# Changing a minibinder against a stress-response A/B barrel protein

Our target is a stress-response A/B barrel domain-containing protein from Cytophagaceae.

Target sequence: MIFHSVFLQFKSNVSLEQQDHFFSEAKKLAQIPGVQSFQCLQEISPKNPFEFGLIMQFETNTLYQAYTNHPDHIHFVENIWIPSVANFQEIDYTVI

Starting binder: MSEEDRELLEEQLEYVRNAFKGPNPRNYVSAGRFALIALNGRRAEKNGLSEEEYLESVAEAYARLQEKAAREPAEPAFIAKVREIAAQ

Every structure and every effect on binding here is a computational prediction, with nothing measured.

## 1. Y15I and A38G

With Y15I and A38G in the binder, the modelled complex seems far more tightly bound. On helix 1, Y15 rests against the target's A86, whereas I15 also reaches N87 and F88. On helix 2, G38 gives up most of alanine's contact with target I82.

Elsewhere, binder E11 gains a salt bridge to target K11, and binder E51 a hydrogen bond to target H75. Branched, nonpolar isoleucine may fit the target's strand better, but we cannot divide the credit. Both changes enter the running best.

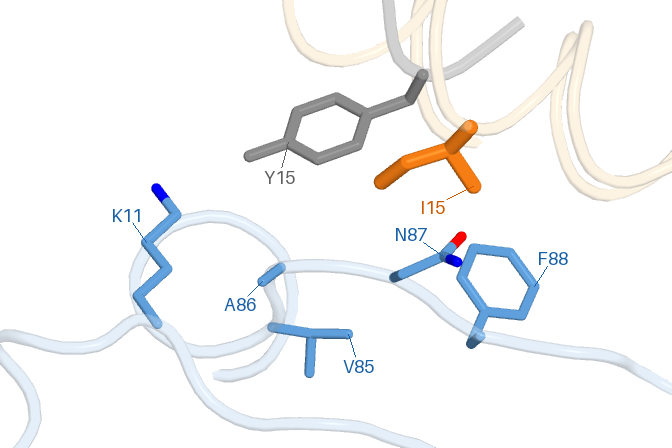
Y15I beside target A86, N87 and F88, with the old side chain gray, the new one orange and target residues blue. Dashes in these pictures mark polar contacts in a single prediction; the text goes by what most predictions agree on, which may be fewer bonds.

## 2. E3P and F34N

Under E3P and F34N, predicted binding is improved. Binder position 3 has no lasting target contact either way. On helix 2, F34 lies against target V77, W81 and F88; the smaller, polar N34 keeps V77 and trades the aromatic partners for I82. A ring seems dispensable here, although the contacts do not explain the gain. We carry both changes forward.

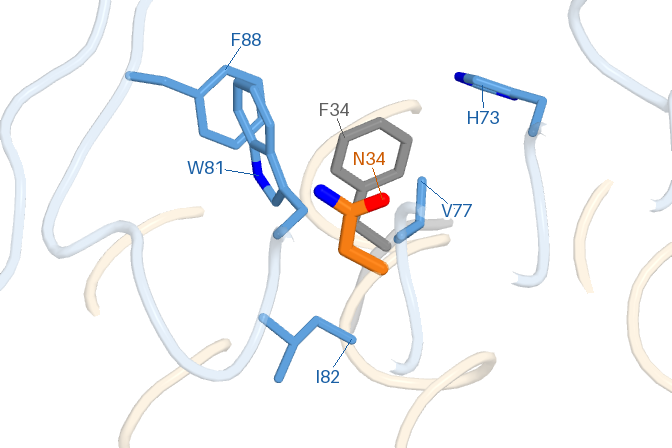
F34N among target V77, W81, I82 and F88.

## 3. E51D and E56A

E51D with E56A seems to hurt computed binding badly. On helix 3, E51 touches and hydrogen-bonds to target H75. Aspartate keeps the charge but is a carbon shorter, and it loses that contact, so reach probably matters. Binder position 56 stays off the target throughout. We keep neither change.

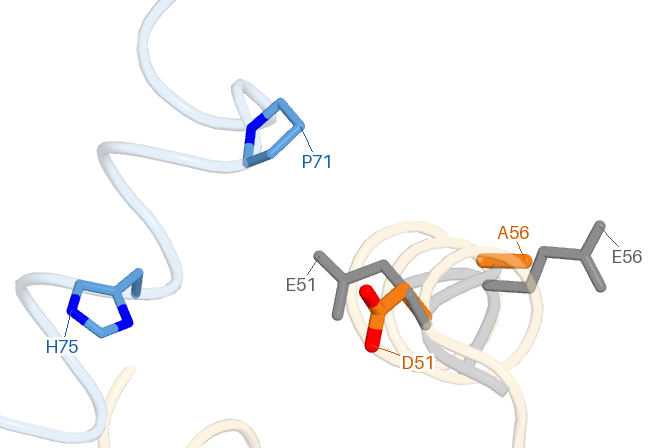
E51D and E56A, with target P71 and H75.

## 4. F20M and E51D

Given F20M and E51D, this design is expected to bind far less well than the running best. Position 20, on helix 1, has no steady target partner before or after. Again D51 lets go of target H75, as does binder Y54. Seeing this alongside a different second change strengthens our suspicion of E51D.

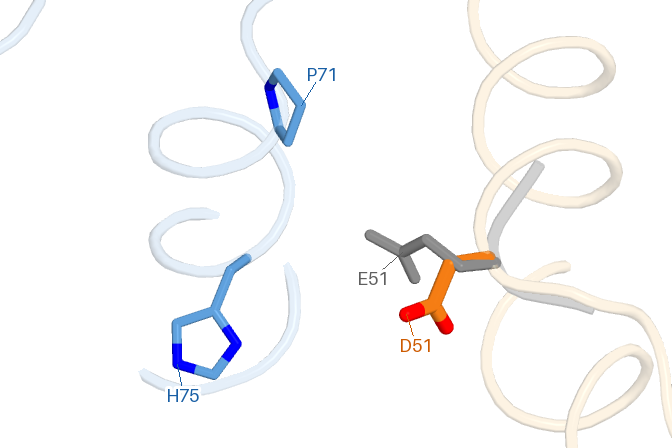
E51D, with target P71 and H75.

## 5. E11I and Y54F

If E11I and Y54F are introduced, binding is predicted to weaken sharply. The binder cannot be placed reliably, so we reason from the old contacts. Isoleucine cannot form E11's salt bridge to target K11, and phenylalanine lacks the hydroxyl with which Y54, on helix 3, can bond to target E78. Either loss could matter.

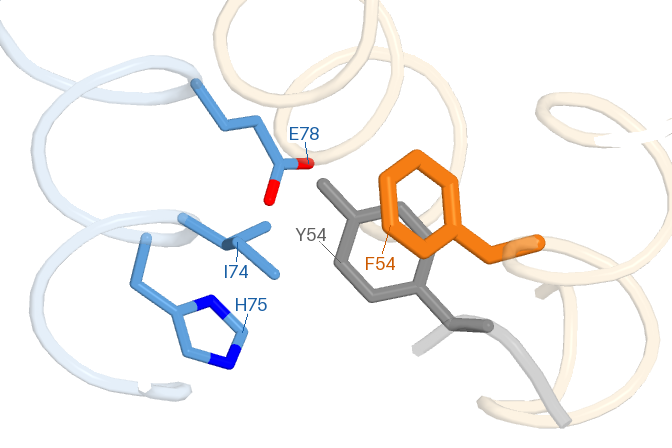
Y54F overlaid on the earlier design's pose, with target I74, H75 and E78.

## 6. E51Q and L55V

If we introduce E51Q and L55V, what we see in the prediction is much looser binding. Q51 leaves target H75 for P71, while V55 keeps leucine's target partners, P71 and I74. Glutamine has glutamate's length without its charge, so position 51 may need both, though the smaller valine could share the blame.

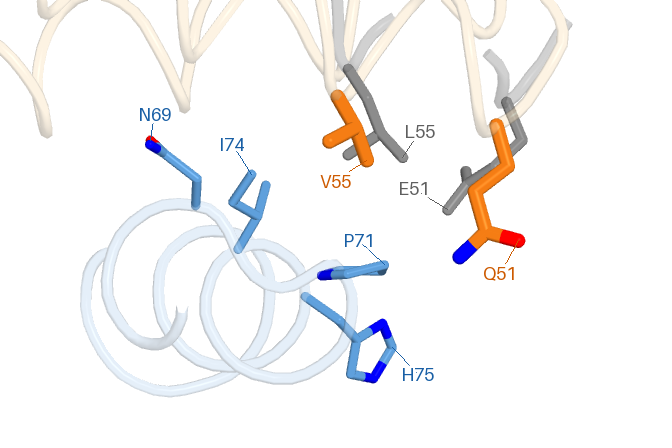
E51Q and L55V near target P71, I74 and H75.

## 7. E11D and Y54N

With E11D and Y54N, the modelled complex seems far more loosely bound. The shorter D11 loses the salt bridge to target K11. N54 retains none of tyrosine's contacts with target I74, H75 and E78, and binder E51 loses its hydrogen bond to H75. Both replacements may simply be too short.

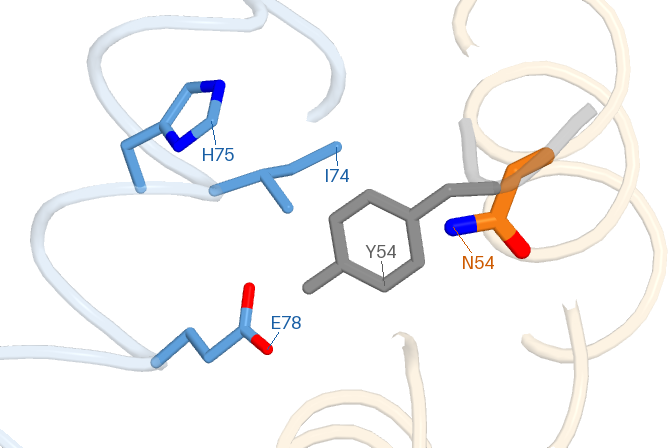
Y54N, with target I74, H75 and E78.

## 8. L55V and V58L

Predicted binding under L55V and V58L is severely impaired. Both helix 3 positions still touch target I74, and V55 still meets target P71. Yet binder I37 loses I74, and binder E51 its hydrogen bond to target H75. Perhaps swapping these nonpolar shapes shifts how the helices sit together.

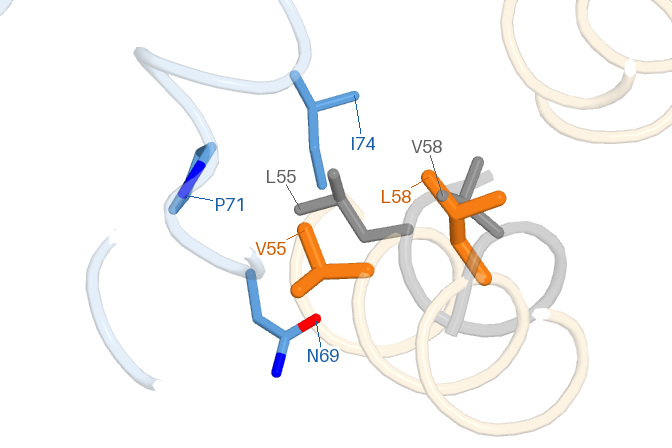
L55V and V58L near target P71 and I74.

## 9. Q12R and E51D

Q12R with E51D seems to do great harm to computed binding. In the running best, Q12 on helix 1 leans on target I82, and E51 holds target H75. No dependable arrangement emerges afterward. Charged arginine may suit that nonpolar neighbor poorly, but E51D is already suspect.

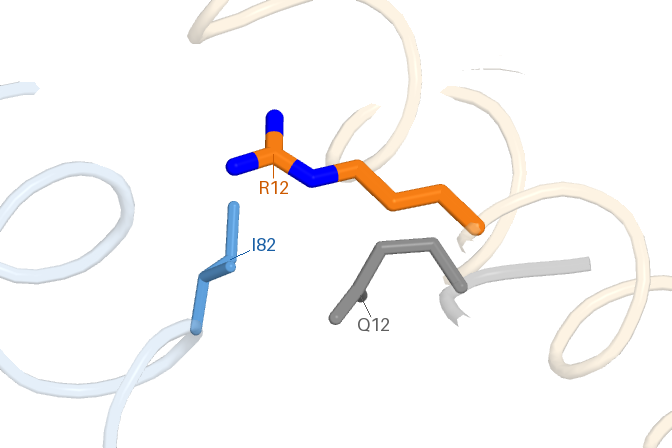
Q12R, with target I82.

## 10. I15Y and Y62K

Given I15Y and Y62K, we expect binding to fall far short of the running best. Restoring tyrosine removes the isoleucine lying along target A86, N87 and F88. On helix 3, flexible, charged lysine replaces a ring resting on target T68. Both could spoil the fit, but the new placement is too uncertain to tell.

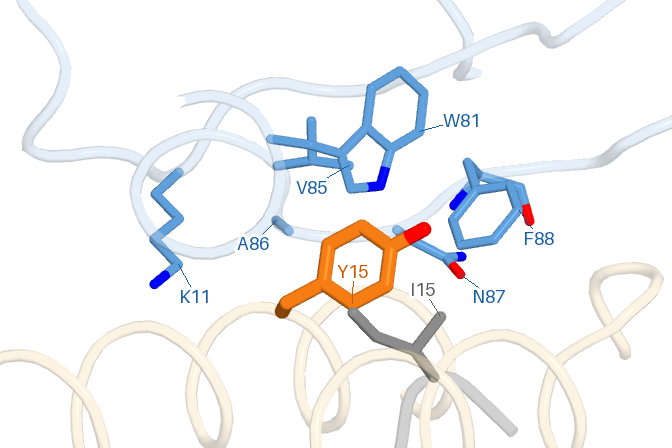
I15Y overlaid on the earlier design's pose, with target A86, N87 and F88.

## 11. I15N and N27Y

If I15N and N27Y go into the binder, binding is predicted to weaken greatly. Asparagine puts a polar group where I15 meets the target's strand. In the binder's loop, bulky tyrosine replaces N27, which hydrogen-bonds to target E90. Without a trustworthy bound structure, both remain plausible causes.

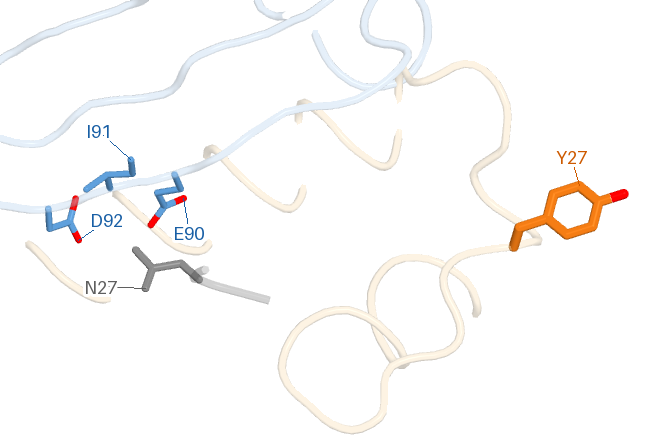
N27Y overlaid on the earlier design's pose, with target E90, I91 and D92.

## 12. I37L and L55R

If we introduce I37L and L55R, we see much looser modelled binding. L37, on helix 2, keeps target V77 and E78, and R55 keeps target P71, but both lose target I74. Altered branching and an added charge may leave that nonpolar side chain poorly covered.

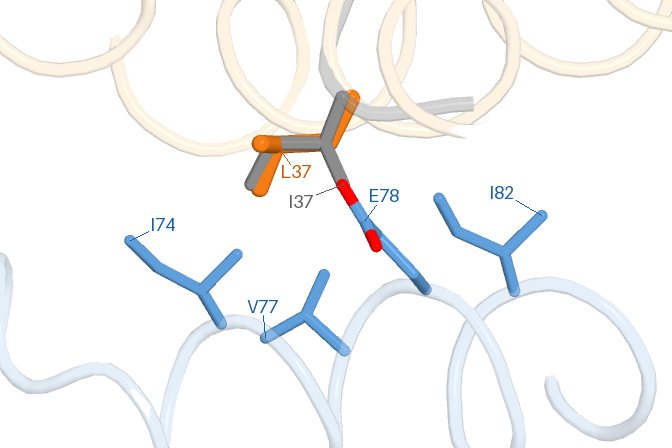
I37L, with target I74, V77, E78 and I82.

## 13. R26T and G41K

With R26T and G41K, the predicted complex seems more loosely bound, though the drop is less severe. In the loop, R26 lies against target Q89, whereas T26 only grazes target E90. On helix 2, G41 hardly reaches target E78, while K41 rests on it and hydrogen-bonds to target N79. These gains apparently fail to offset the losses, which include binder I37's contact with target I74.

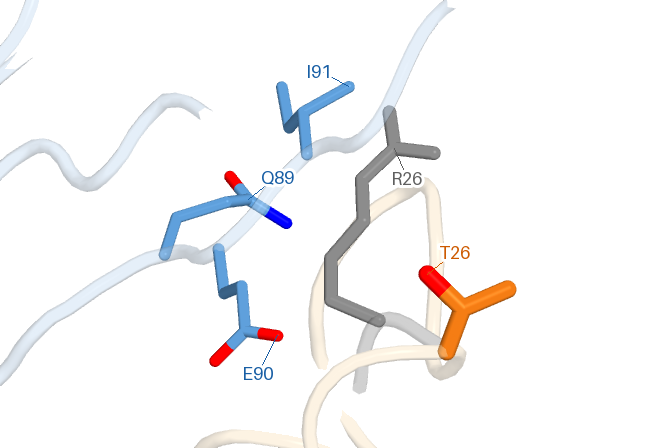
R26T near target Q89, E90 and I91.

## 14. Q12L and R26Q

Under Q12L and R26Q, computed binding is heavily impaired. Leucine looks like a reasonable match for Q12's target partner, I82, while glutamine shortens and neutralizes the side chain beside target Q89. The binder finds no convincing position, so contacts cannot explain this result.

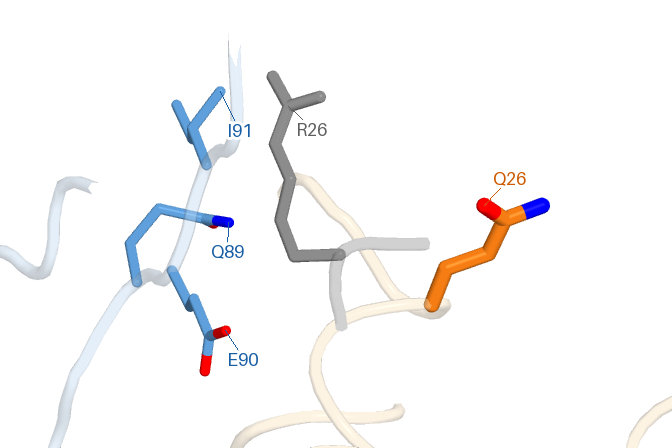
R26Q, with target Q89, E90 and I91.

## 15. G41N and Y54F

G41N with Y54F seems to hurt predicted binding a great deal. N41 turns glycine's glancing contact with target E78 into packing and a hydrogen bond. F54 keeps target I74 but loses H75 and E78. This suggests that the tyrosine hydroxyl matters, and that bonding to E78 from elsewhere is no substitute, although N41 could itself be harmful.

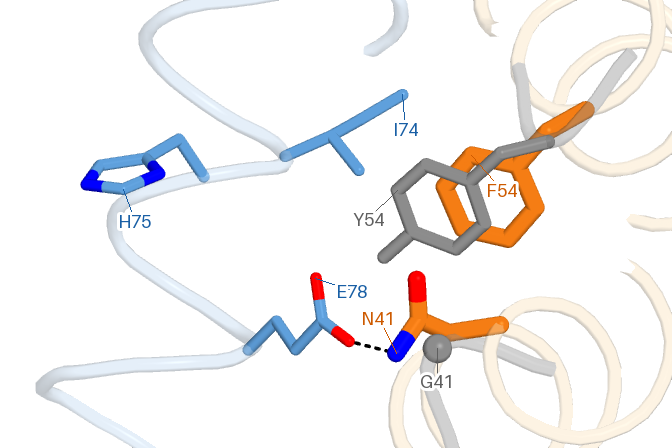
G41N and Y54F, with target I74, H75 and E78.

## 16. R33M and E51F

Given R33M and E51F, the design is expected to trail far behind the running best in binding. Methionine's side chain cannot donate the hydrogen bond that R33, on helix 2, makes to the backbone of target T68. Nor can phenylalanine reproduce E51's bond to target H75. We can only infer these losses, because the new placement is unreliable.

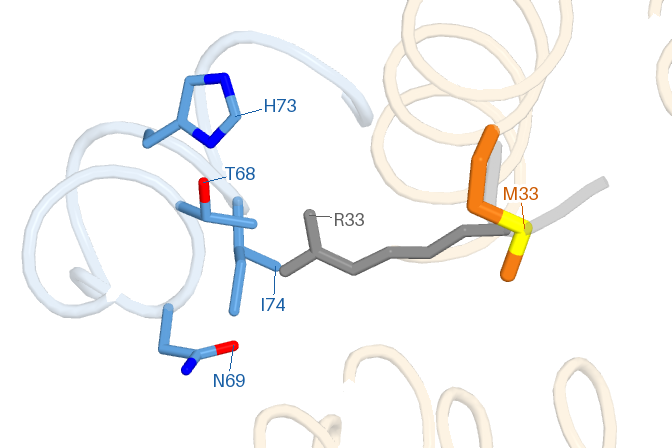
R33M overlaid on the earlier design's pose, with target T68 and N69.

## What the predictions favor

Our overall best is design 2, carrying E3P, Y15I, F34N and A38G. It has a confidently modelled interface and is predicted to bind far better than the start.

Final binder: MSPEDRELLEEQLEIVRNAFKGPNPRNYVSAGRNALIGLNGRRAEKNGLSEEEYLESVAEAYARLQEKAAREPAEPAFIAKVREIAAQ

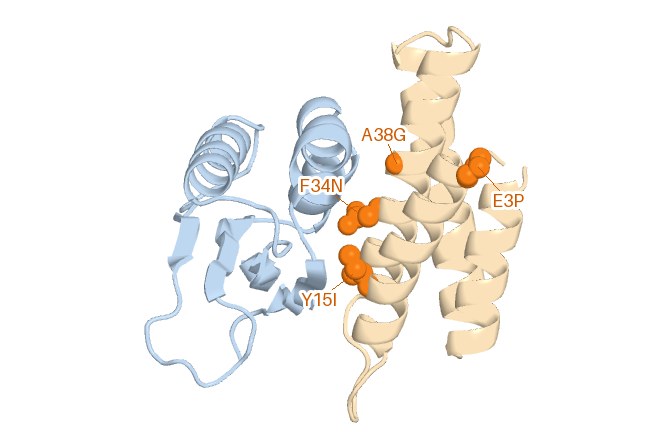
The final complex, with the target pale blue, the binder pale orange and side chains that differ from the start as orange spheres.

So what does this target want? Our changes come in pairs, so each preference is an inference. Along the target's strand, the predictions favor binder I15 against A86, N87 and F88. Its N87 contact disappears in every losing design that can be placed, even after distant changes. Nearby, they favor keeping the binder's long R26 on target Q89, and its small, polar N27 and S30 bonded to target E90.

On the target's helical face, they favor nonpolar cover for I74 from binder I37, L55 and V58, with binder N34 and Q12 beside target I82. Around that patch, they favor polar groups with enough reach: binder E51 to target H75, Y54 to target E78, E11 to target K11, and R33 to target T68, where the binder's Y62 ring also rests.

The predictions argue against shortening or neutralizing those glutamates, removing the Y54 hydroxyl, or reshaping the side chains around target I74, even with changes that look conservative.